# Mutating a minibinder against a RelE family toxin

The target is a type II toxin-antitoxin system RelE family toxin from Verrucomicrobiaceae.

Target sequence: MRSIVFHRRAAKYLSRMPRERAIQVRDALREVAGLANIADHPDIKPMSGNLTGWSRLRVGSYRAILTVIEIDNVLYVDALGPRGDIYKG

Starting design: EDEKEFYKFILSIFVDEETAEKFVKALKKKSPEEAQEAFKEVGDVLDKTEDEDEEKEKELLVKAIEKFIKENQ

All structures and binding effects here are computed estimates, untested by experiment.

The 73-residue binder lays Phe6, Phe9, Ile10, Ile13 and Phe14 of helix 1 against a target surface that includes Phe6, Ala11, Leu14 and Ile23. Around this patch, acidic binder residues pair with target Arg8, Lys12, Arg16, Arg19 and Arg30.

## 1. Asp2Ser and Glu52Asp

Neither binder Asp2 in helix 1 nor Glu52 in a loop has a steady target contact. The predicted consequence for complex formation is essentially no difference. Ser2 grazes target Arg26, Asp52 stays clear, and binder Glu5 loses its salt bridge to target Arg30. The starting design remains the running best.

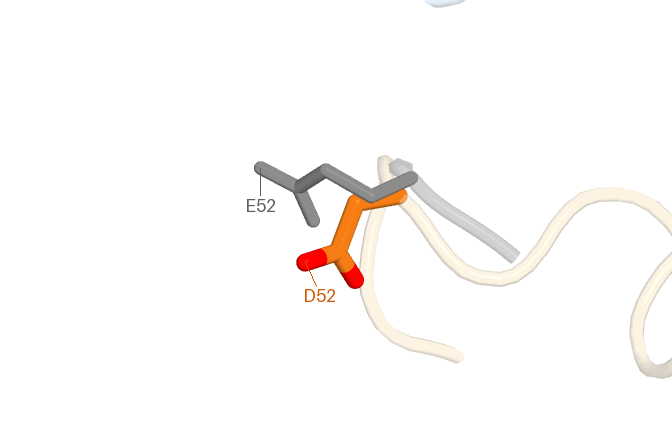
Glu52Asp, with no target residue near enough to draw; close-ups show old side chains in gray, new ones in orange and target residues in blue. Dashes in these pictures mark polar contacts in a single prediction; the description keeps to bonds found in a majority of the models.

## 2. Phe6Tyr and Thr49Ile

Binder Phe6 packs against target Arg19, Ala22 and Ile23, while loop residue Thr49 brushes target Lys12. Carrying both mutations, the binder is predicted to attach less firmly. No reliable pose emerges, and the pair is dropped. Burying tyrosine's hydroxyl may be costly, though Ile49 could also contribute.

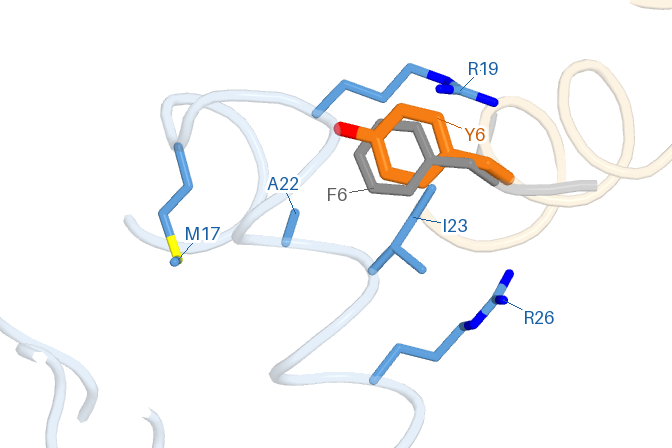
Phe6Tyr beside target Met17, Arg19, Ala22, Ile23 and Arg26.

## 3. Glu3Gln and Phe9Glu

Binder Glu3 forms a salt bridge with target Arg19, and Phe9 rests on target Phe6 and Arg26. Assessed computationally, the candidate underperforms the running best and is discarded. Its placement is uncertain, but a carboxylate is plausibly a poor partner for the target's aromatic ring, and Gln3 gives up a charge pair.

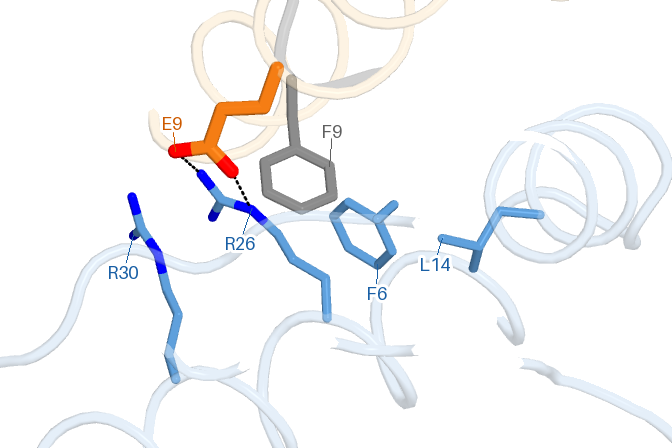
Phe9Glu with target Phe6, Leu14, Arg26 and Arg30.

## 4. Tyr7Phe and Phe9Leu

Binder Tyr7 only skims target Arg19, while Phe9 leans on target Phe6 and Arg26. If both mutations are introduced, the predicted verdict is impaired binding. Both remain hydrophobic, and without a dependable pose the loss cannot be traced to either. The starting design stays.

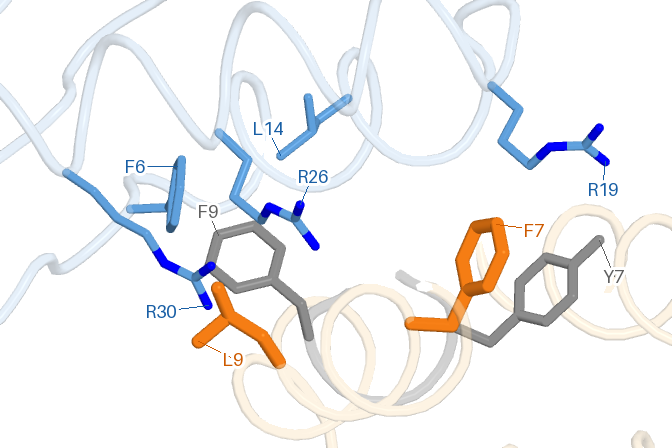
Tyr7Phe and Phe9Leu laid onto the earlier design's pose, near target Phe6, Leu14, Arg19, Arg26 and Arg30.

## 5. Phe14Trp and Asp51Tyr

Binder Phe14 covers target Ala11 and Lys12, and loop residue Asp51 pairs with the same lysine. This variant's modeled binding falls below the running best's, so it is set aside. It has no trustworthy pose. Removing a negative charge beside the lysine may hurt, although the larger ring's effect cannot be separated.

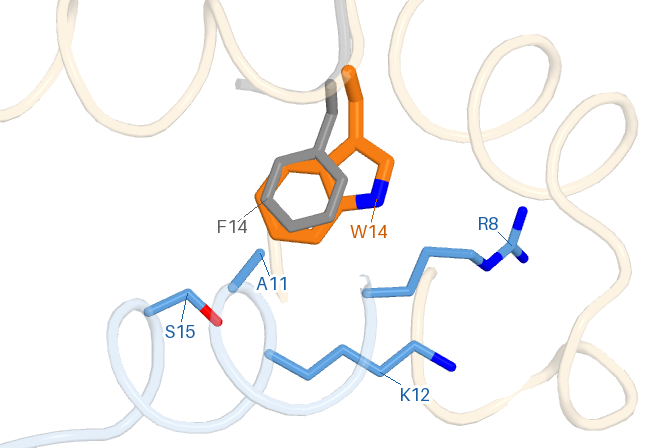
Phe14Trp alongside target Arg8, Ala11, Lys12 and Ser15.

## 6. Phe9Leu and Gln36His

Binder Phe9 contacts target Phe6 and Arg26; Gln36 in helix 3 has no steady partner. The computed consequence for complex formation is a gain, making this the running best.

The pose shifts. Leu9 keeps the contact with target Phe6, while His36 hydrogen-bonds to the backbone of target Met17 and Arg19 and packs on Pro18 and Arg19. Binder Phe6 moves onto target Phe6 and Leu14, and Asp2 replaces Glu5 as the partner of target Arg30. Since Leu9 also appeared in candidate 4, the histidine's hold on the target loop is the likelier cause, though the two may cooperate.

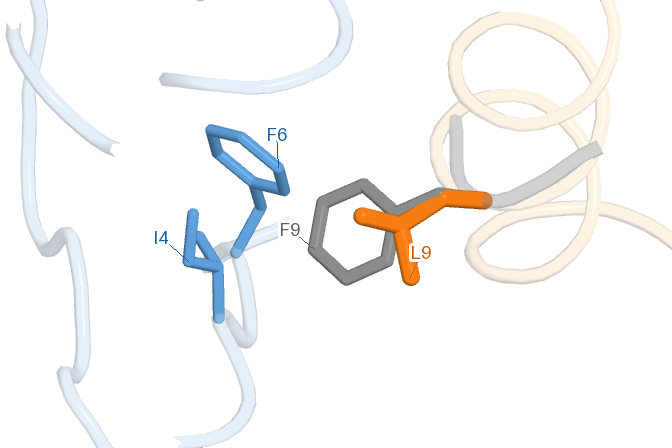
Phe9Leu near target Ile4 and Phe6, with the earlier binder laid onto this candidate's pose.

## 7. Phe6Ala and Glu33Phe

Binder Phe6 now packs on target Phe6, Leu14 and Arg26, and Glu33 in helix 3 pairs with target Arg19. With these mutations, the binder is expected to attach far less firmly. No credible pose is found, and neither is kept. Alanine probably leaves a hydrophobic cavity, while Phe33 cannot form the salt bridge.

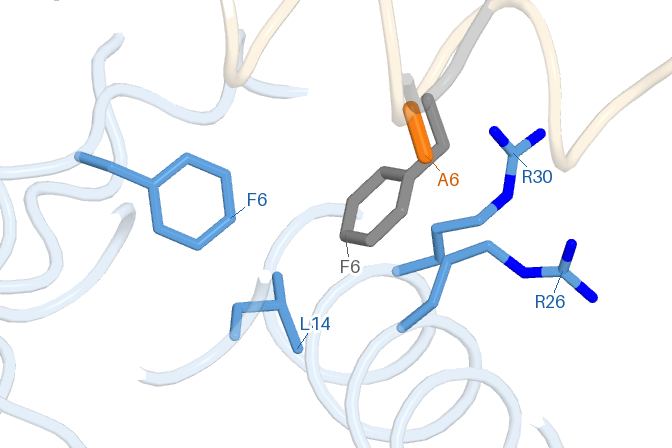
Phe6Ala facing target Phe6, Leu14, Arg26 and Arg30.

## 8. Asp2Ser and Phe14Trp

Binder Asp2 pairs with target Arg30, and Phe14 lies across target Arg8, Ala11 and Lys12. In the model, the candidate performs like the running best, which stays. Ser2 hydrogen-bonds to target Arg26 and Arg30, and Trp14 keeps the old ring's partners, though binder Ile13 loses a backbone hydrogen bond to target Arg8. Tryptophan seems tolerable here, casting suspicion on Asp51Tyr in candidate 5, although the pose has since changed.

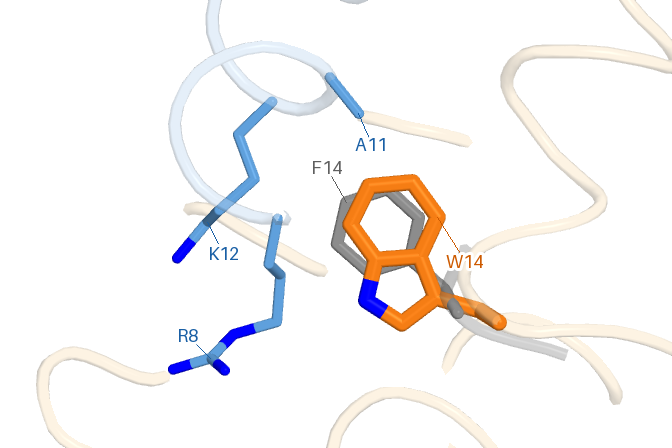
Phe14Trp against target Arg8, Ala11 and Lys12.

## 9. Glu3Gln and Lys40Tyr

Binder Glu3 pairs with target Arg19, and Lys40 in helix 3 packs on target Met17. With both substitutions, the predicted verdict is no real change, and neither is adopted. Gln3 touches target Ile23 and hydrogen-bonds to Arg26, while Tyr40 rests on target Arg16. These contacts may offset the lost salt bridge, suggesting that Phe9Glu was the greater liability in candidate 3.

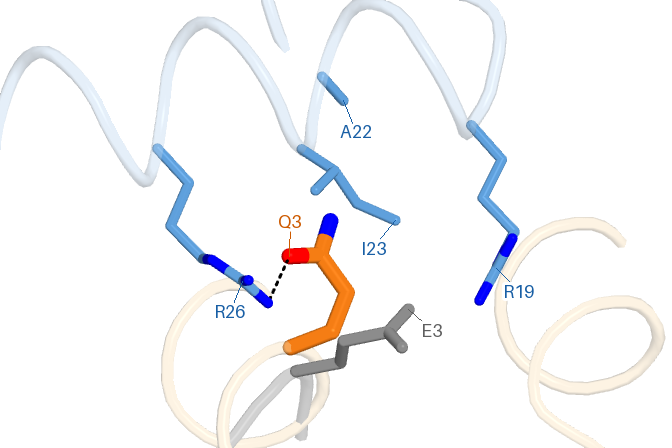
Glu3Gln among target Arg19, Ala22, Ile23 and Arg26.

## 10. Ile10Val and Glu57Arg

Binder Ile10 sits against target Phe6, Ala11 and Leu14; Glu57 in helix 4 bridges target Arg8 and Lys12. The variant's predicted binding trails the running best's, and it is dropped. The pose is unresolved, but valine may underfill the hydrophobic patch, and arginine would face like charges.

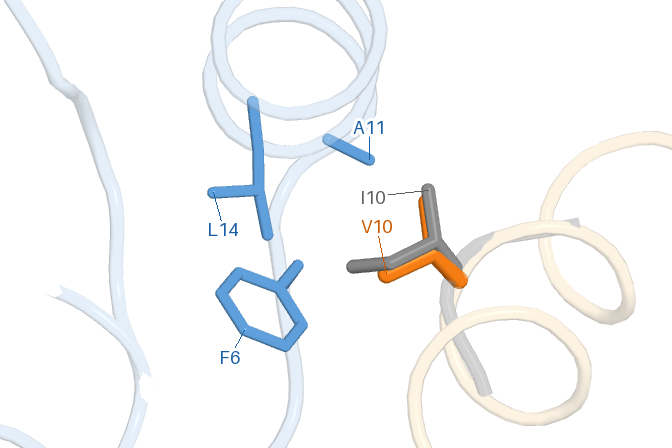
Ile10Val with target Phe6, Ala11 and Leu14.

## 11. Lys40Asn and Asp47Glu

In helix 3, binder Lys40 packs on target Met17 and Asp47 pairs with target Arg16. The modeled effect on complex formation is a large gain, and both mutations enter the running best.

Asn40 hydrogen-bonds to the backbone of target Ser15 and Met17, and Glu47 retains the Arg16 salt bridge. Binder Thr49 and Glu57 also gain contact with target Lys12. A short amide suits exposed backbone, and removing lysine may ease repulsion from this basic surface, but Glu47's longer reach could share the credit.

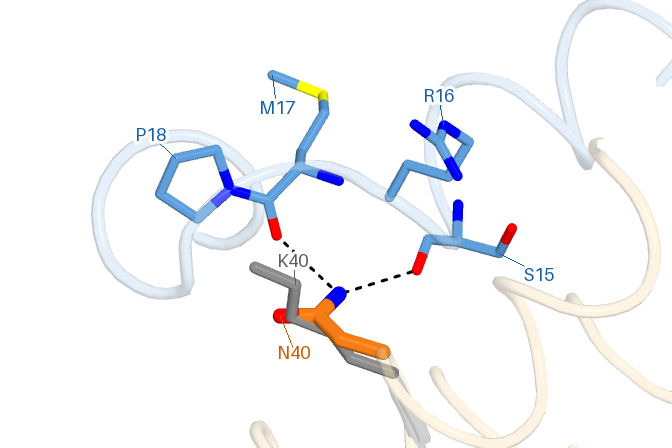
Lys40Asn beside target Ser15, Arg16, Met17 and Pro18.

## 12. Ile13Thr and Thr49Val

Binder Ile13 packs on target Phe6, Arg8 and Ala11, with a backbone hydrogen bond to Arg8; Thr49 hydrogen-bonds to target Lys12. Carrying this pair, the binder is predicted to hold more firmly and becomes the running best.

Thr13 keeps the Arg8 and Ala11 contacts but leaves target Phe6, and Val49 only brushes Lys12. Binder Leu9 now reaches target Ile4. The smaller residue 13 may let helix 1 settle, but the contacts do not clearly explain the gain.

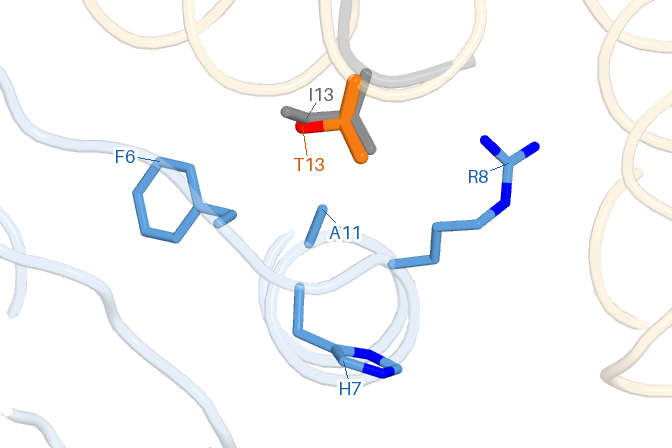
Ile13Thr near target Phe6, His7, Arg8 and Ala11.

## 13. Gly43Asp and Glu57Arg

Binder Gly43 in helix 3 lightly touches target Ser15, and Glu57 pairs with target Arg8 and Lys12. Evaluated in the model, the candidate falls far short of the running best and is discarded. No convincing pose forms. As in candidate 10, charge reversal is a likely culprit, and Asp43 may also crowd the space glycine leaves.

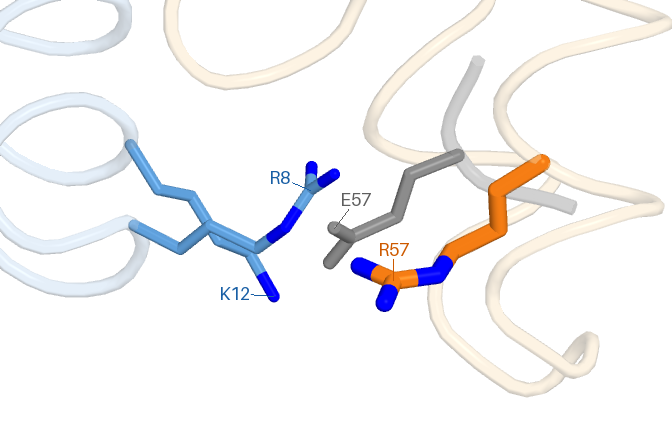
Glu57Arg opposite target Arg8 and Lys12.

## 14. Glu54Arg and Glu57Tyr

In helix 4, binder Glu54 forms a salt bridge with target Arg8, and Glu57 with Arg8 and Lys12. If both are replaced, the computed verdict is severe impairment, so the glutamates stay. The complex has no well-defined pose, probably because these basic target residues lose their acidic partners and gain a positive neighbor.

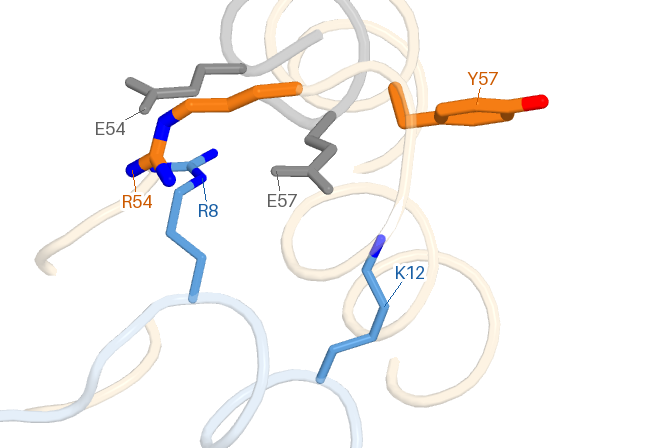
Glu54Arg and Glu57Tyr laid onto the earlier design's pose, with target Arg8 and Lys12.

## 15. His36Trp and Asn40Gln

Binder His36 hydrogen-bonds to the backbone of target Met17 and Arg19, and Asn40 to that of Ser15 and Met17. This variant's predicted binding is far weaker than the running best's, and it is not kept. Trp36 packs on target Pro18, Arg19 and Ala22 without histidine's hydrogen bonds, while Gln40 preserves asparagine's. Binder Ile10 loses target Phe6. Bulk appears a poor substitute for polar anchoring at 36, though the longer Gln40 may also contribute.

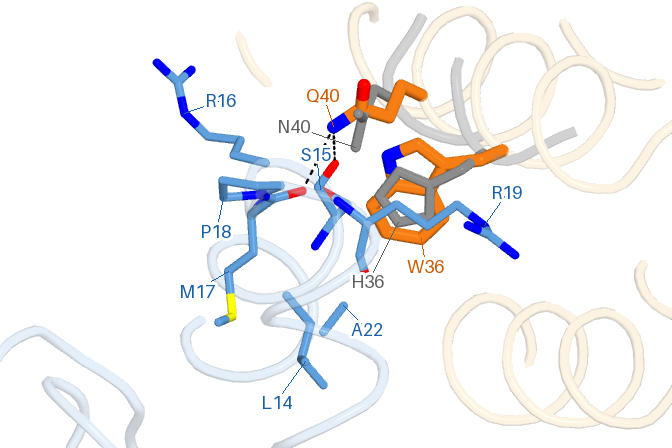
His36Trp and Asn40Gln along target Leu14 through Arg19 and Ala22.

## 16. Glu33Pro and Phe39Tyr

In helix 3, binder Glu33 pairs with target Arg19, and Phe39 packs on target Leu14 and Ser15. The expected consequence for complex formation is a large loss, leaving the running best unchanged. Pro33 scarcely reaches Arg19, and Tyr39 exchanges packing on Leu14 for a hydrogen bond to its backbone. The lost salt bridge, proline's effect on the helix and poorer hydrophobic packing could each matter.

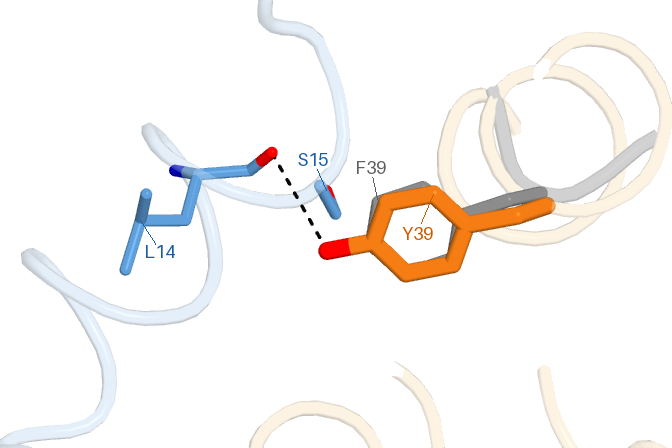
Phe39Tyr next to target Leu14 and Ser15.

## What the predictions favor

The overall best is candidate 12, carrying Phe9Leu, Ile13Thr, Gln36His, Lys40Asn, Asp47Glu and Thr49Val. Its modeled interface is confident and its predicted binding far better than the start's.

Final design: EDEKEFYKLILSTFVDEETAEKFVKALKKKSPEEAHEAFNEVGDVLEKVEDEDEEKEKELLVKAIEKFIKENQ

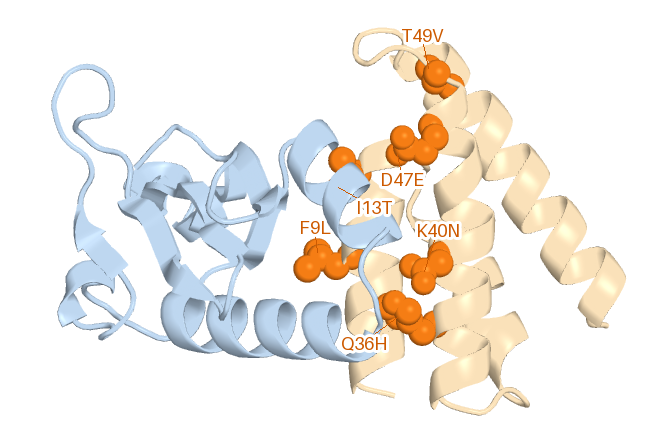
The final complex, with the target pale blue, the binder pale orange and side chains that differ from the start as orange spheres.

Because mutations came in pairs, individual preferences are inferences. The predictions favor hydrophobic cover for target Ile4, Phe6, Ala11 and Leu14, supplied by binder Phe6, Leu9, Ile10, Phe14 and Phe39. Position 14 accepts either phenylalanine or tryptophan, and threonine suffices at 13.

The target backbone from Ser15 to Arg19 appears to want compact hydrogen-bonding side chains, such as binder His36 and Asn40. The surrounding positive charges favor acids: binder Glu33 for target Arg19, Glu47 for Arg16, and Glu54 and Glu57 for Arg8 and Lys12. Binder positions 2 and 3 tolerate neutral polar residues.

The predictions argue against shrinking binder residues 6 or 10, adding hydroxyls to the rings at 6 or 39, charging 9, enlarging 36 and 40 together, or replacing the acids at 33, 54 and 57, especially by placing arginine opposite target Arg8 and Lys12.